# Fitting a nanobody to a Hirschia ThiamineS protein

How can a binder cover exposed hydrophobic side chains while satisfying the polar groups around them? This site on the ThiamineS protein from Hirschia poses that problem, mixing aromatic rings and leucines with charged residues and backbone groups that need hydrogen-bond partners. The structures and binding effects here are model predictions, and experiments might show otherwise.

Target sequence: MTTILFFGKISDVIGSQITYKFSDSSLNVGQLRSQLSTIHECPELNDLTIRVSVNDELVAETDMVKPIDTIAFLSPFSGG

Starting nanobody: QVQLQESGGGSVQAGGSLTLSCAASGYTDSIIVMGWFRQAPGKENEGVAAILLKVGFATYADSVKGRFTISRDNAKDTVYLRMNSLKPEDTAIYYCASANGNKFSASAVDYWGQGTQVTVSS

Predicted structure:
């Protein structure tokens, strides 16, 4: 089980973290985003202004992720 | 246990530039997000920019997007706000703020600086 973190406004929708079980050890960021959007009924995750970090580095949708990675979805922090 | 010290405020003509600095001291390992709020006379406190320190992910209010840039110096526990193309409506007291959580609204801020005045004249 892998913990996935959520920062900014998206955390109000899906929570500050979730657990995710990799069925195989290989998928890219875009596939992960789509699966989480479906599993958690959170279409807001499909907004690509929500960036993704892997092991504290911003990554592209085509970059691969692994169960041992630290993964975070990063949305804008709004004041107020 | 965290102290925030702003510097770099002042007066400038419209179209000019200023850079604000905010140095954090004390128990800084707990800080997750740093950023800036501003309050103009007769206006509500407004979030300006924030940066997630570990990753460097930055976000901006729509009113400053493209003109302001927030950055972090990894070695000094310091964030900077570079303000270009300044307008009279940018005139405000700018407050550095830090949060130990993953949200950055005024109610989620854990520590505030004392503020620095920015004045932009026509």

Numbering is sequential along each chain, with no antibody scheme applied. Target residues are identified as such, and all others belong to the nanobody. Each variant is built from and compared with the parent sequence, the best design so far.

## Leu52Val/Ser105Gly

Leu52 in CDR2 rests against the target's Phe7 and Leu74, while Ser105 in CDR3 only grazes the target's tail. What happens when both shrink?

Result: The variant is a far better predicted binder and becomes the parent sequence. Val52 keeps both partners, and Gly105 has no lasting contact. The pose shifts: Val33 in CDR1 trades the target's Phe77 for Phe7, Phe104 also reaches that ring, and Thr59 hydrogen-bonds to the backbone of target Phe77. Less bulk may let the loops settle, though neither swap can be credited alone.

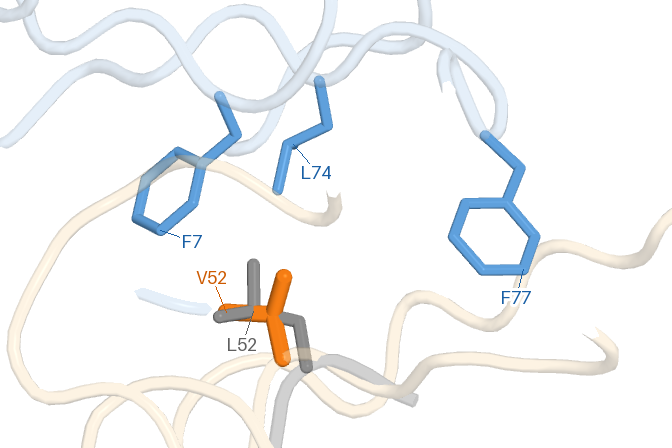
Leu52Val beside target Phe7, Leu74 and Phe77, with the old side chain gray, the new one orange and target residues blue. Each close-up shows one of several predicted models, with close polar atoms joined by dashes; the discussion ignores those that don't recur across predictions.

## Lys54Arg/Phe104Asp

Lys54 in CDR2 touches the target's Asp56, and Phe104 in CDR3 lies against the target's Phe7, Gly8 and Phe77. How do arginine and aspartate fare there?

Result: The pair is predicted to be severely damaging, and no reliable pose emerges. A plausible cause is the cost of burying a carboxylate between aromatic rings.

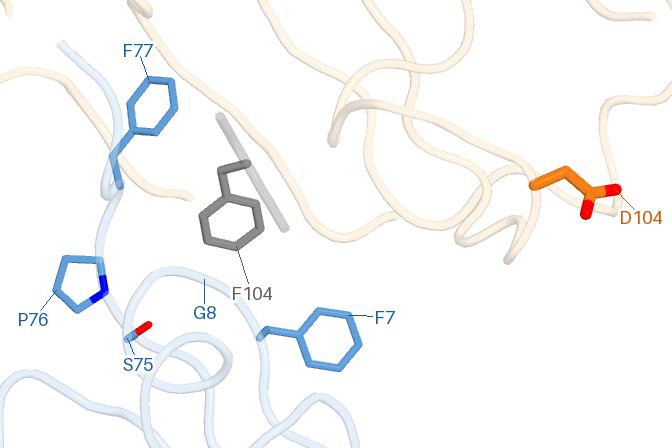
Phe104Asp, laid onto the parent sequence's pose, near target Phe7, Gly8 and Phe77.

## Thr59Arg/Phe104Tyr

Thr59 in CDR2 contacts the target's Pro76 and Phe77 and hydrogen-bonds to the latter's backbone. What if it becomes arginine while Phe104 gains a hydroxyl?

Result: This is a much poorer predicted binder, with no dependable placement. Either larger side chain could crowd the target's Phe77.

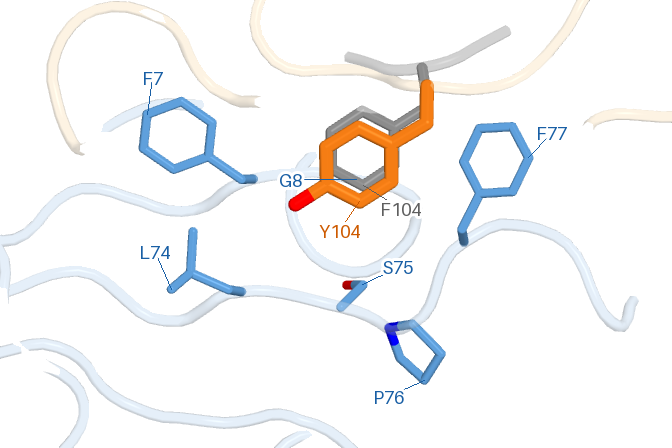
Phe104Tyr near target Phe7, Pro76 and Phe77.

## Val55Leu/Asn102Lys

Val55 in CDR2 nestles among the target's Ser53, Asp56 and Leu58. Asn102 in CDR3 touches the target's Phe7 and hydrogen-bonds to the backbone at target Phe6, Gly8 and Ser16. What do longer side chains do?

Result: They are predicted to be highly damaging, leaving the pose uncertain. Lysine probably cannot reproduce asparagine's short-range bonds, and leucine may also fit badly.

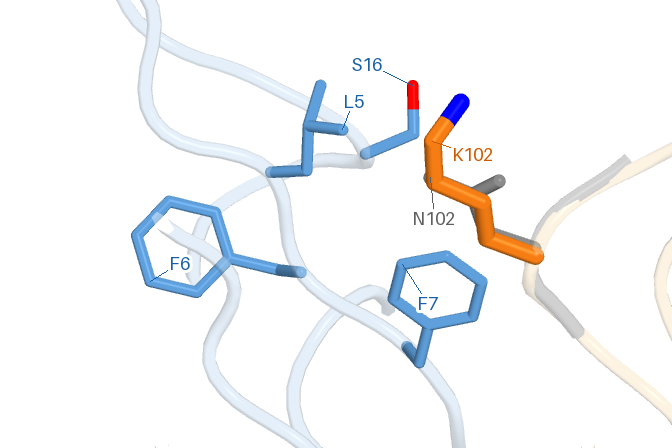
Asn102Lys near target Phe6, Phe7 and Ser16.

## Thr59Asn/Asn102Phe

Both original residues hydrogen-bond to the target's backbone. How does an amide at 59 combine with a ring at 102?

Result: The variant is a far poorer predicted binder. Asn59 preserves threonine's contacts. Phe102 meets the target's Leu5 and Phe7 and keeps the main-chain bond to Gly8, but loses the bonds to target Phe6 and Ser16. Val52 also leaves target Leu74, and Phe104 leaves target Gly8. The missing hydrogen bonds are a likely cost, although Asn59 may contribute.

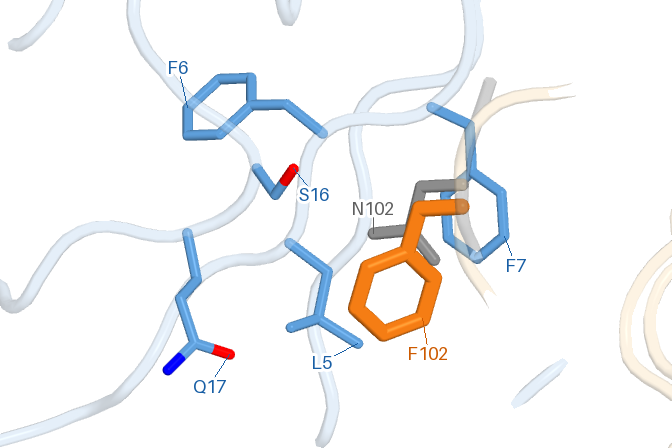
Asn102Phe near target Leu5, Phe6, Phe7 and Ser16.

## Lys54Arg

Lys54 lies beside the target's Asp56. What does arginine do on its own?

Result: The swap is predicted to be tolerated, with essentially no change, so the parent sequence stays. Arg54 forms a salt bridge with that aspartate, perhaps too exposed to add much. This points to Phe104Asp as the trouble in the earlier pair.

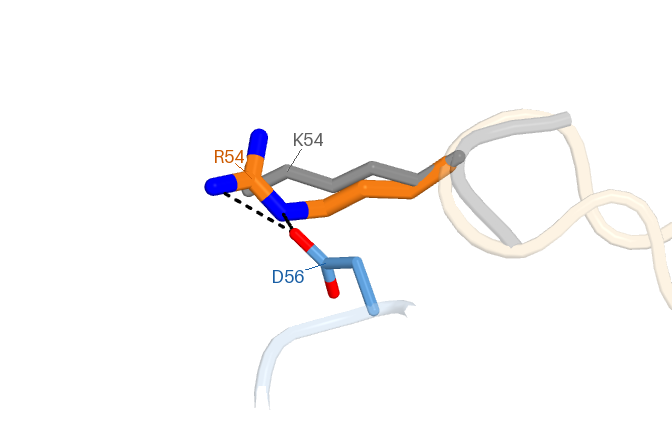
Lys54Arg beside target Asp56.

## Phe57Leu/Lys103His

Phe57 in CDR2 covers the target's Arg51, Leu74 and Ser75, and Lys103 in CDR3 forms a salt bridge with the target's Asp12. How do leucine and histidine compare?

Result: Together they are predicted to be very damaging, and the complex has no trustworthy pose. Leucine offers less surface and histidine is mostly uncharged, so either could be responsible.

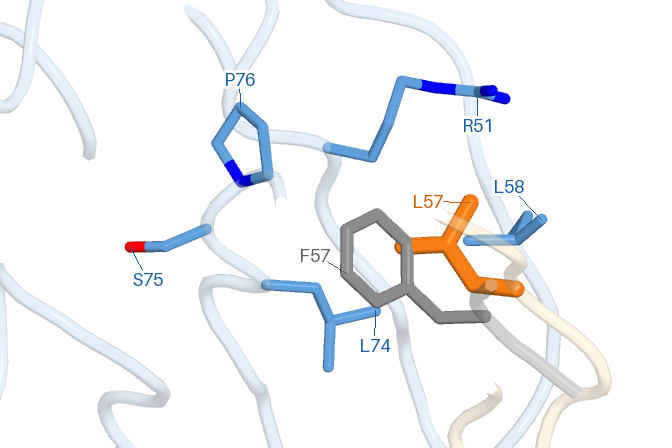
Phe57Leu near target Arg51, Leu74 and Ser75.

## Phe57Leu

With Lys103 left in place, what follows from replacing only the ring beside the target's Arg51?

Result: This too is a much poorer predicted binder. Leu57 still reaches target Arg51 and Leu74 but misses Ser75. Thr59 loses its hydrogen bond and Phe104 its contact with target Gly8, though Lys103 now touches target Ser11. A broad, flat ring seems necessary to span this strand surface.

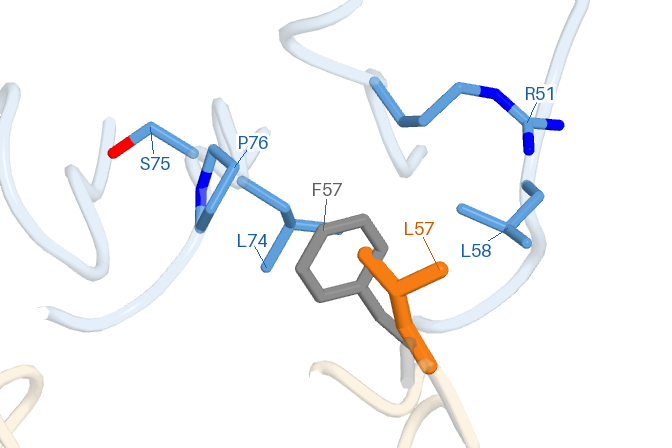
Phe57Leu alone, with target Arg51, Leu74 and Ser75.

## Thr59Ile

Thr59 both touches and hydrogen-bonds to the target's Phe77. How does isoleucine, similarly branched but nonpolar, perform?

Result: The swap is predicted to be strongly damaging. Ile59 stays against target Pro76 and Phe77, but the hydrogen bond disappears. Extra hydrocarbon apparently cannot replace the hydroxyl.

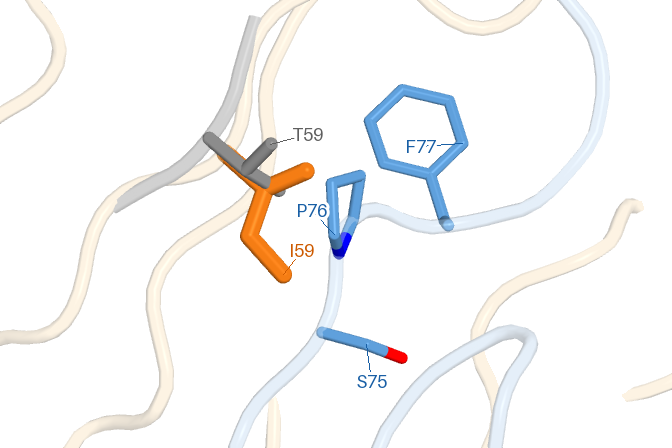
Thr59Ile beside target Pro76 and Phe77.

## Thr59Tyr/Phe104Tyr

Thr59 and Phe104 share the target's Phe77 as a partner. What if both become tyrosine?

Result: A far poorer predicted binder emerges. Tyr59 retains the packing without the hydrogen bond, and Tyr104 touches only target Phe77. Phe57 loses target Ser75, while Val33 gains target Phe77 and Lys103 gains target Ser11. The hydroxyl at 59 may now sit too far out, but the swaps cannot be separated.

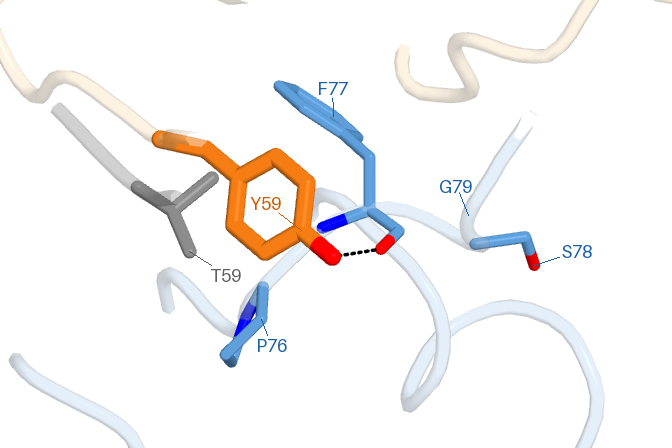
Thr59Tyr near target Pro76, Phe77 and Ser78.

## Val55Ala/Phe57Ser

Val55 and Phe57 cover neighbouring patches around the target's Leu58 and Leu74. What comes of making both smaller?

Result: The change is predicted to be severely damaging, with no convincing pose. It probably strips away too much of CDR2's hydrophobic surface.

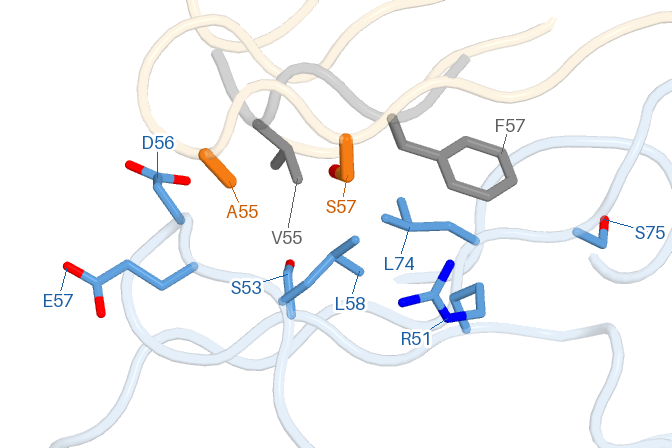
Val55Ala/Phe57Ser near target Arg51, Ser53, Leu58 and Leu74.

## Lys54Tyr/Lys103Arg

These lysines meet the target's Asp56 and Asp12, respectively. How do a ring and a different cation behave?

Result: The variant is a poorer predicted binder. Tyr54 touches target Phe7 and Asp56, while Arg103 keeps the salt bridge and adds hydrogen bonds to target Ser11. The pose shifts, bringing Val33 and Val52 to target Phe77 but breaking Thr59's hydrogen bond. Val55 also loses target Ser53, and Phe104 loses target Phe7. These losses may outweigh the gains.

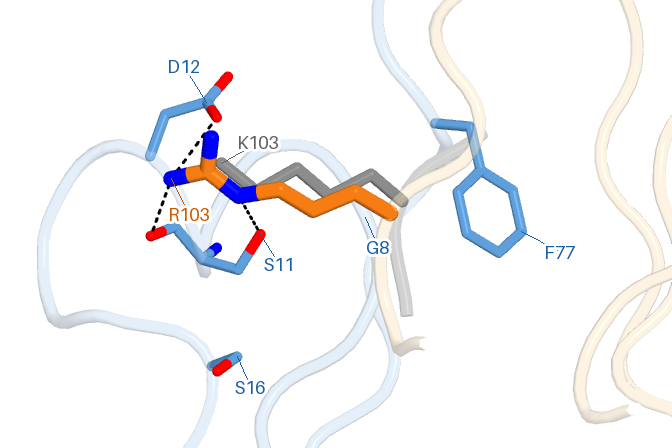
Lys103Arg near target Ser11 and Asp12.

## Phe104Ile

Phe104 spans the target's Phe7, Gly8 and Phe77. What is the effect of an aliphatic replacement?

Result: It is predicted to be highly damaging. Ile104 touches only target Phe77, which Val33 and Val52 now also reach. Hydrophobicity alone seems insufficient, suggesting that the ring's shape matters.

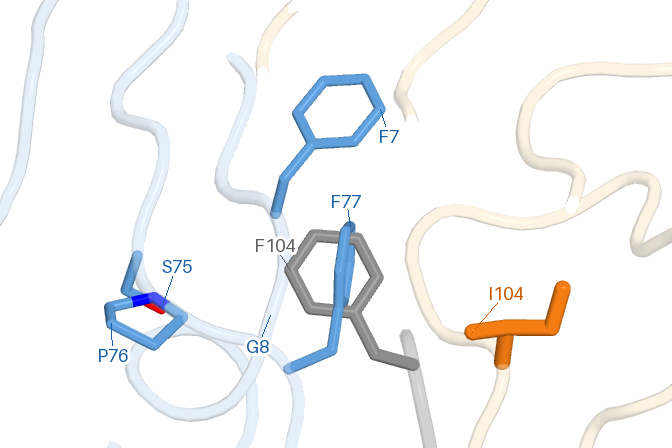
Phe104Ile near target Phe7, Gly8 and Phe77.

## Ile32Leu/Asn102Thr

Ile32 in CDR1 leans on the target's Phe7, as does Asn102 while bonding to the nearby backbone. How do leucine and threonine fare?

Result: The pair is predicted to be advantageous and is carried into the parent sequence. Leu32 only brushes target Phe7. Thr102 keeps that ring contact and the backbone bonds to target Phe6 and Gly8, hydrogen-bonds to target Ser16, and adds packing against Phe6. Lys103 gains hydrogen bonds to target Ser11. Threonine's compact pairing of hydroxyl and methyl may suit this edge, though its effect is not isolated.

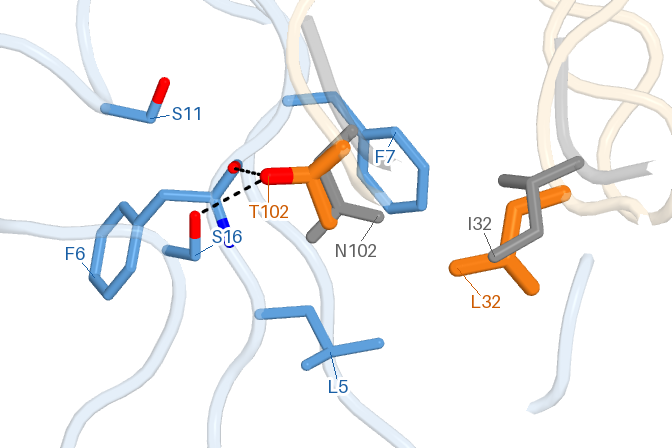
Ile32Leu/Asn102Thr near target Phe6, Phe7, Ser11 and Ser16.

## Thr59Ser

Thr59 sits against the target's Pro76 and Phe77, bonded to the backbone. What does removing its methyl group do?

Result: This is a better predicted binder, and it becomes the parent sequence. Ser59 keeps the same contacts and hydrogen bond. Val33 and Val52 gain target Phe77 and Lys103 settles against target Ser11, although Phe104 leaves target Phe7 and Gly8. The smaller residue may provide the bond with less crowding.

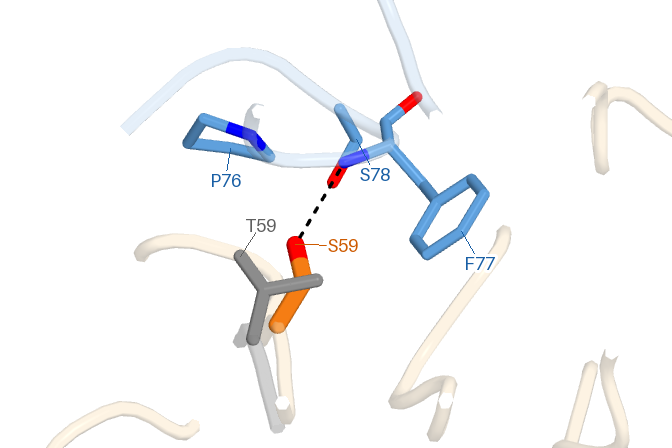
Thr59Ser beside target Pro76, Phe77 and Ser78.

## Leu32Asn/Phe57Leu

Leu32 now touches the target's Phe7, and Phe57 still covers target Arg51, Leu74 and Ser75. How do these swaps work in the updated parent sequence?

Result: They are predicted to be very damaging. Asn32 maintains its contact, but Leu57 again misses target Ser75. Val55 gains target Leu74, and Lys103 loses its bond to the backbone of target Ser11. Given its earlier effect alone, Phe57Leu could explain the decline.

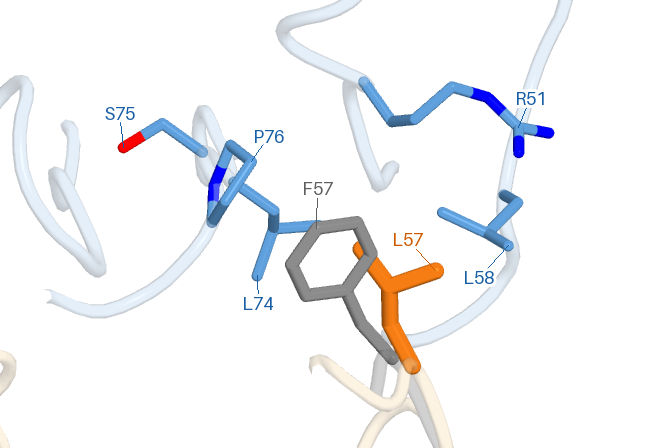
Phe57Leu near target Arg51, Leu74 and Ser75.

## Leu32Phe/Val55Trp

Leu32 borders the target's Phe7, and Val55 sits among target Ser53, Asp56 and Leu58. What happens with aromatics at both positions?

Result: The variant is a much poorer predicted binder and lacks a reliable pose. Tryptophan may overfill valine's space, though Phe32 could also interfere.

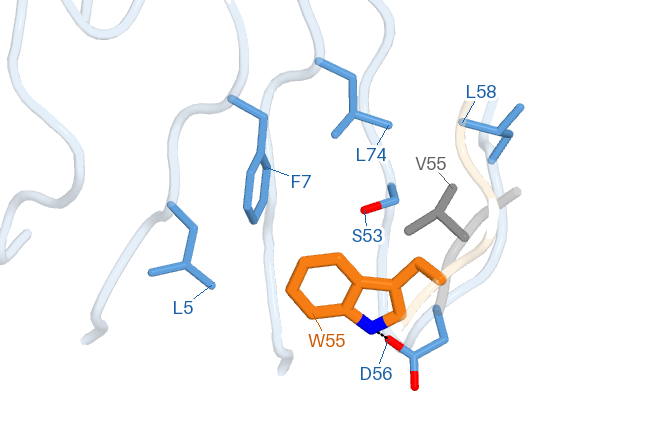
Val55Trp near target Ser53, Asp56 and Leu58.

## Phe57Gly/Ser59Val

Phe57 lies across the target's Arg51, Leu74 and Ser75, while Ser59 bonds to the backbone of target Phe77. What do glycine and valine make of this stretch?

Result: The combination is predicted to be severely damaging, with no credible placement. Removing both the ring and the hydroxyl probably undermines CDR2's hold.

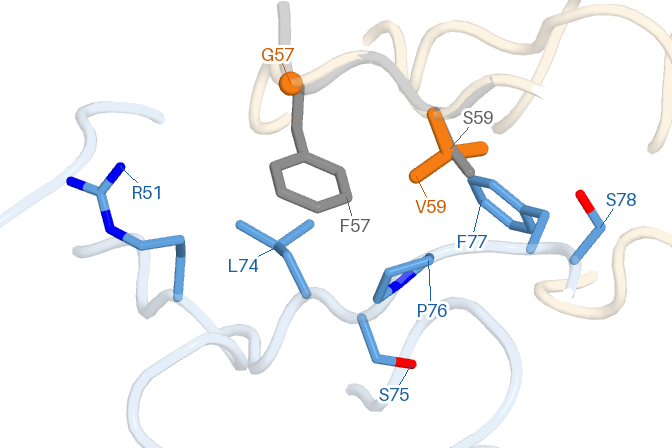
Phe57Gly/Ser59Val, laid onto the parent sequence's pose, near target Arg51, Leu74, Pro76 and Phe77.

## What the target wants

The best design carries Ile32Leu/Leu52Val/Thr59Ser/Asn102Thr/Ser105Gly. It is a far better predicted binder than the starting nanobody, and its interface is modelled with confidence.

Final sequence: QVQLQESGGGSVQAGGSLTLSCAASGYTDSILVMGWFRQAPGKENEGVAAIVLKVGFASYADSVKGRFTISRDNAKDTVYLRMNSLKPEDTAIYYCASANGTKFGASAVDYWGQGTQVTVSS

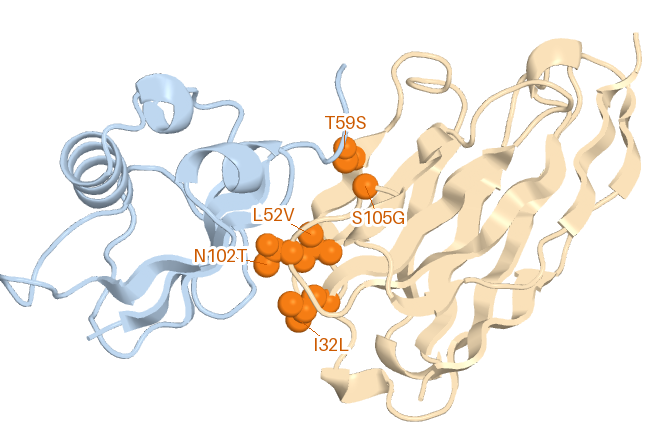
The final complex, with the target pale blue, the nanobody pale orange and side chains that differ from the start as orange spheres.

The predictions favor modest aliphatic side chains around the target's Phe7 and Phe77, supplied by Leu32, Val33, Ala50 and Val52, together with phenylalanine at 57 and 104. Position 57 spans target Arg51, Leu74 and Ser75, while 104 meets target Phe77. An aliphatic replacement for either ring is predicted to be damaging on its own.

Beside the target's backbone, the predictions favor small hydrogen-bonding residues: serine at 59 and, on evidence from a paired swap, threonine at 102. Lys103 complements the target's Asp12 and Ser11, and either lysine or arginine suits position 54 beside target Asp56. Valine appears to fit at 55 and glycine at 105, although neither position is tested alone.

The changes to avoid, according to the predictions, are losing either phenylalanine, adding negative charge at 104 and making 59 nonpolar. Extra bulk at 55, 59 or 102 also looks unfavorable, even where it creates new contacts.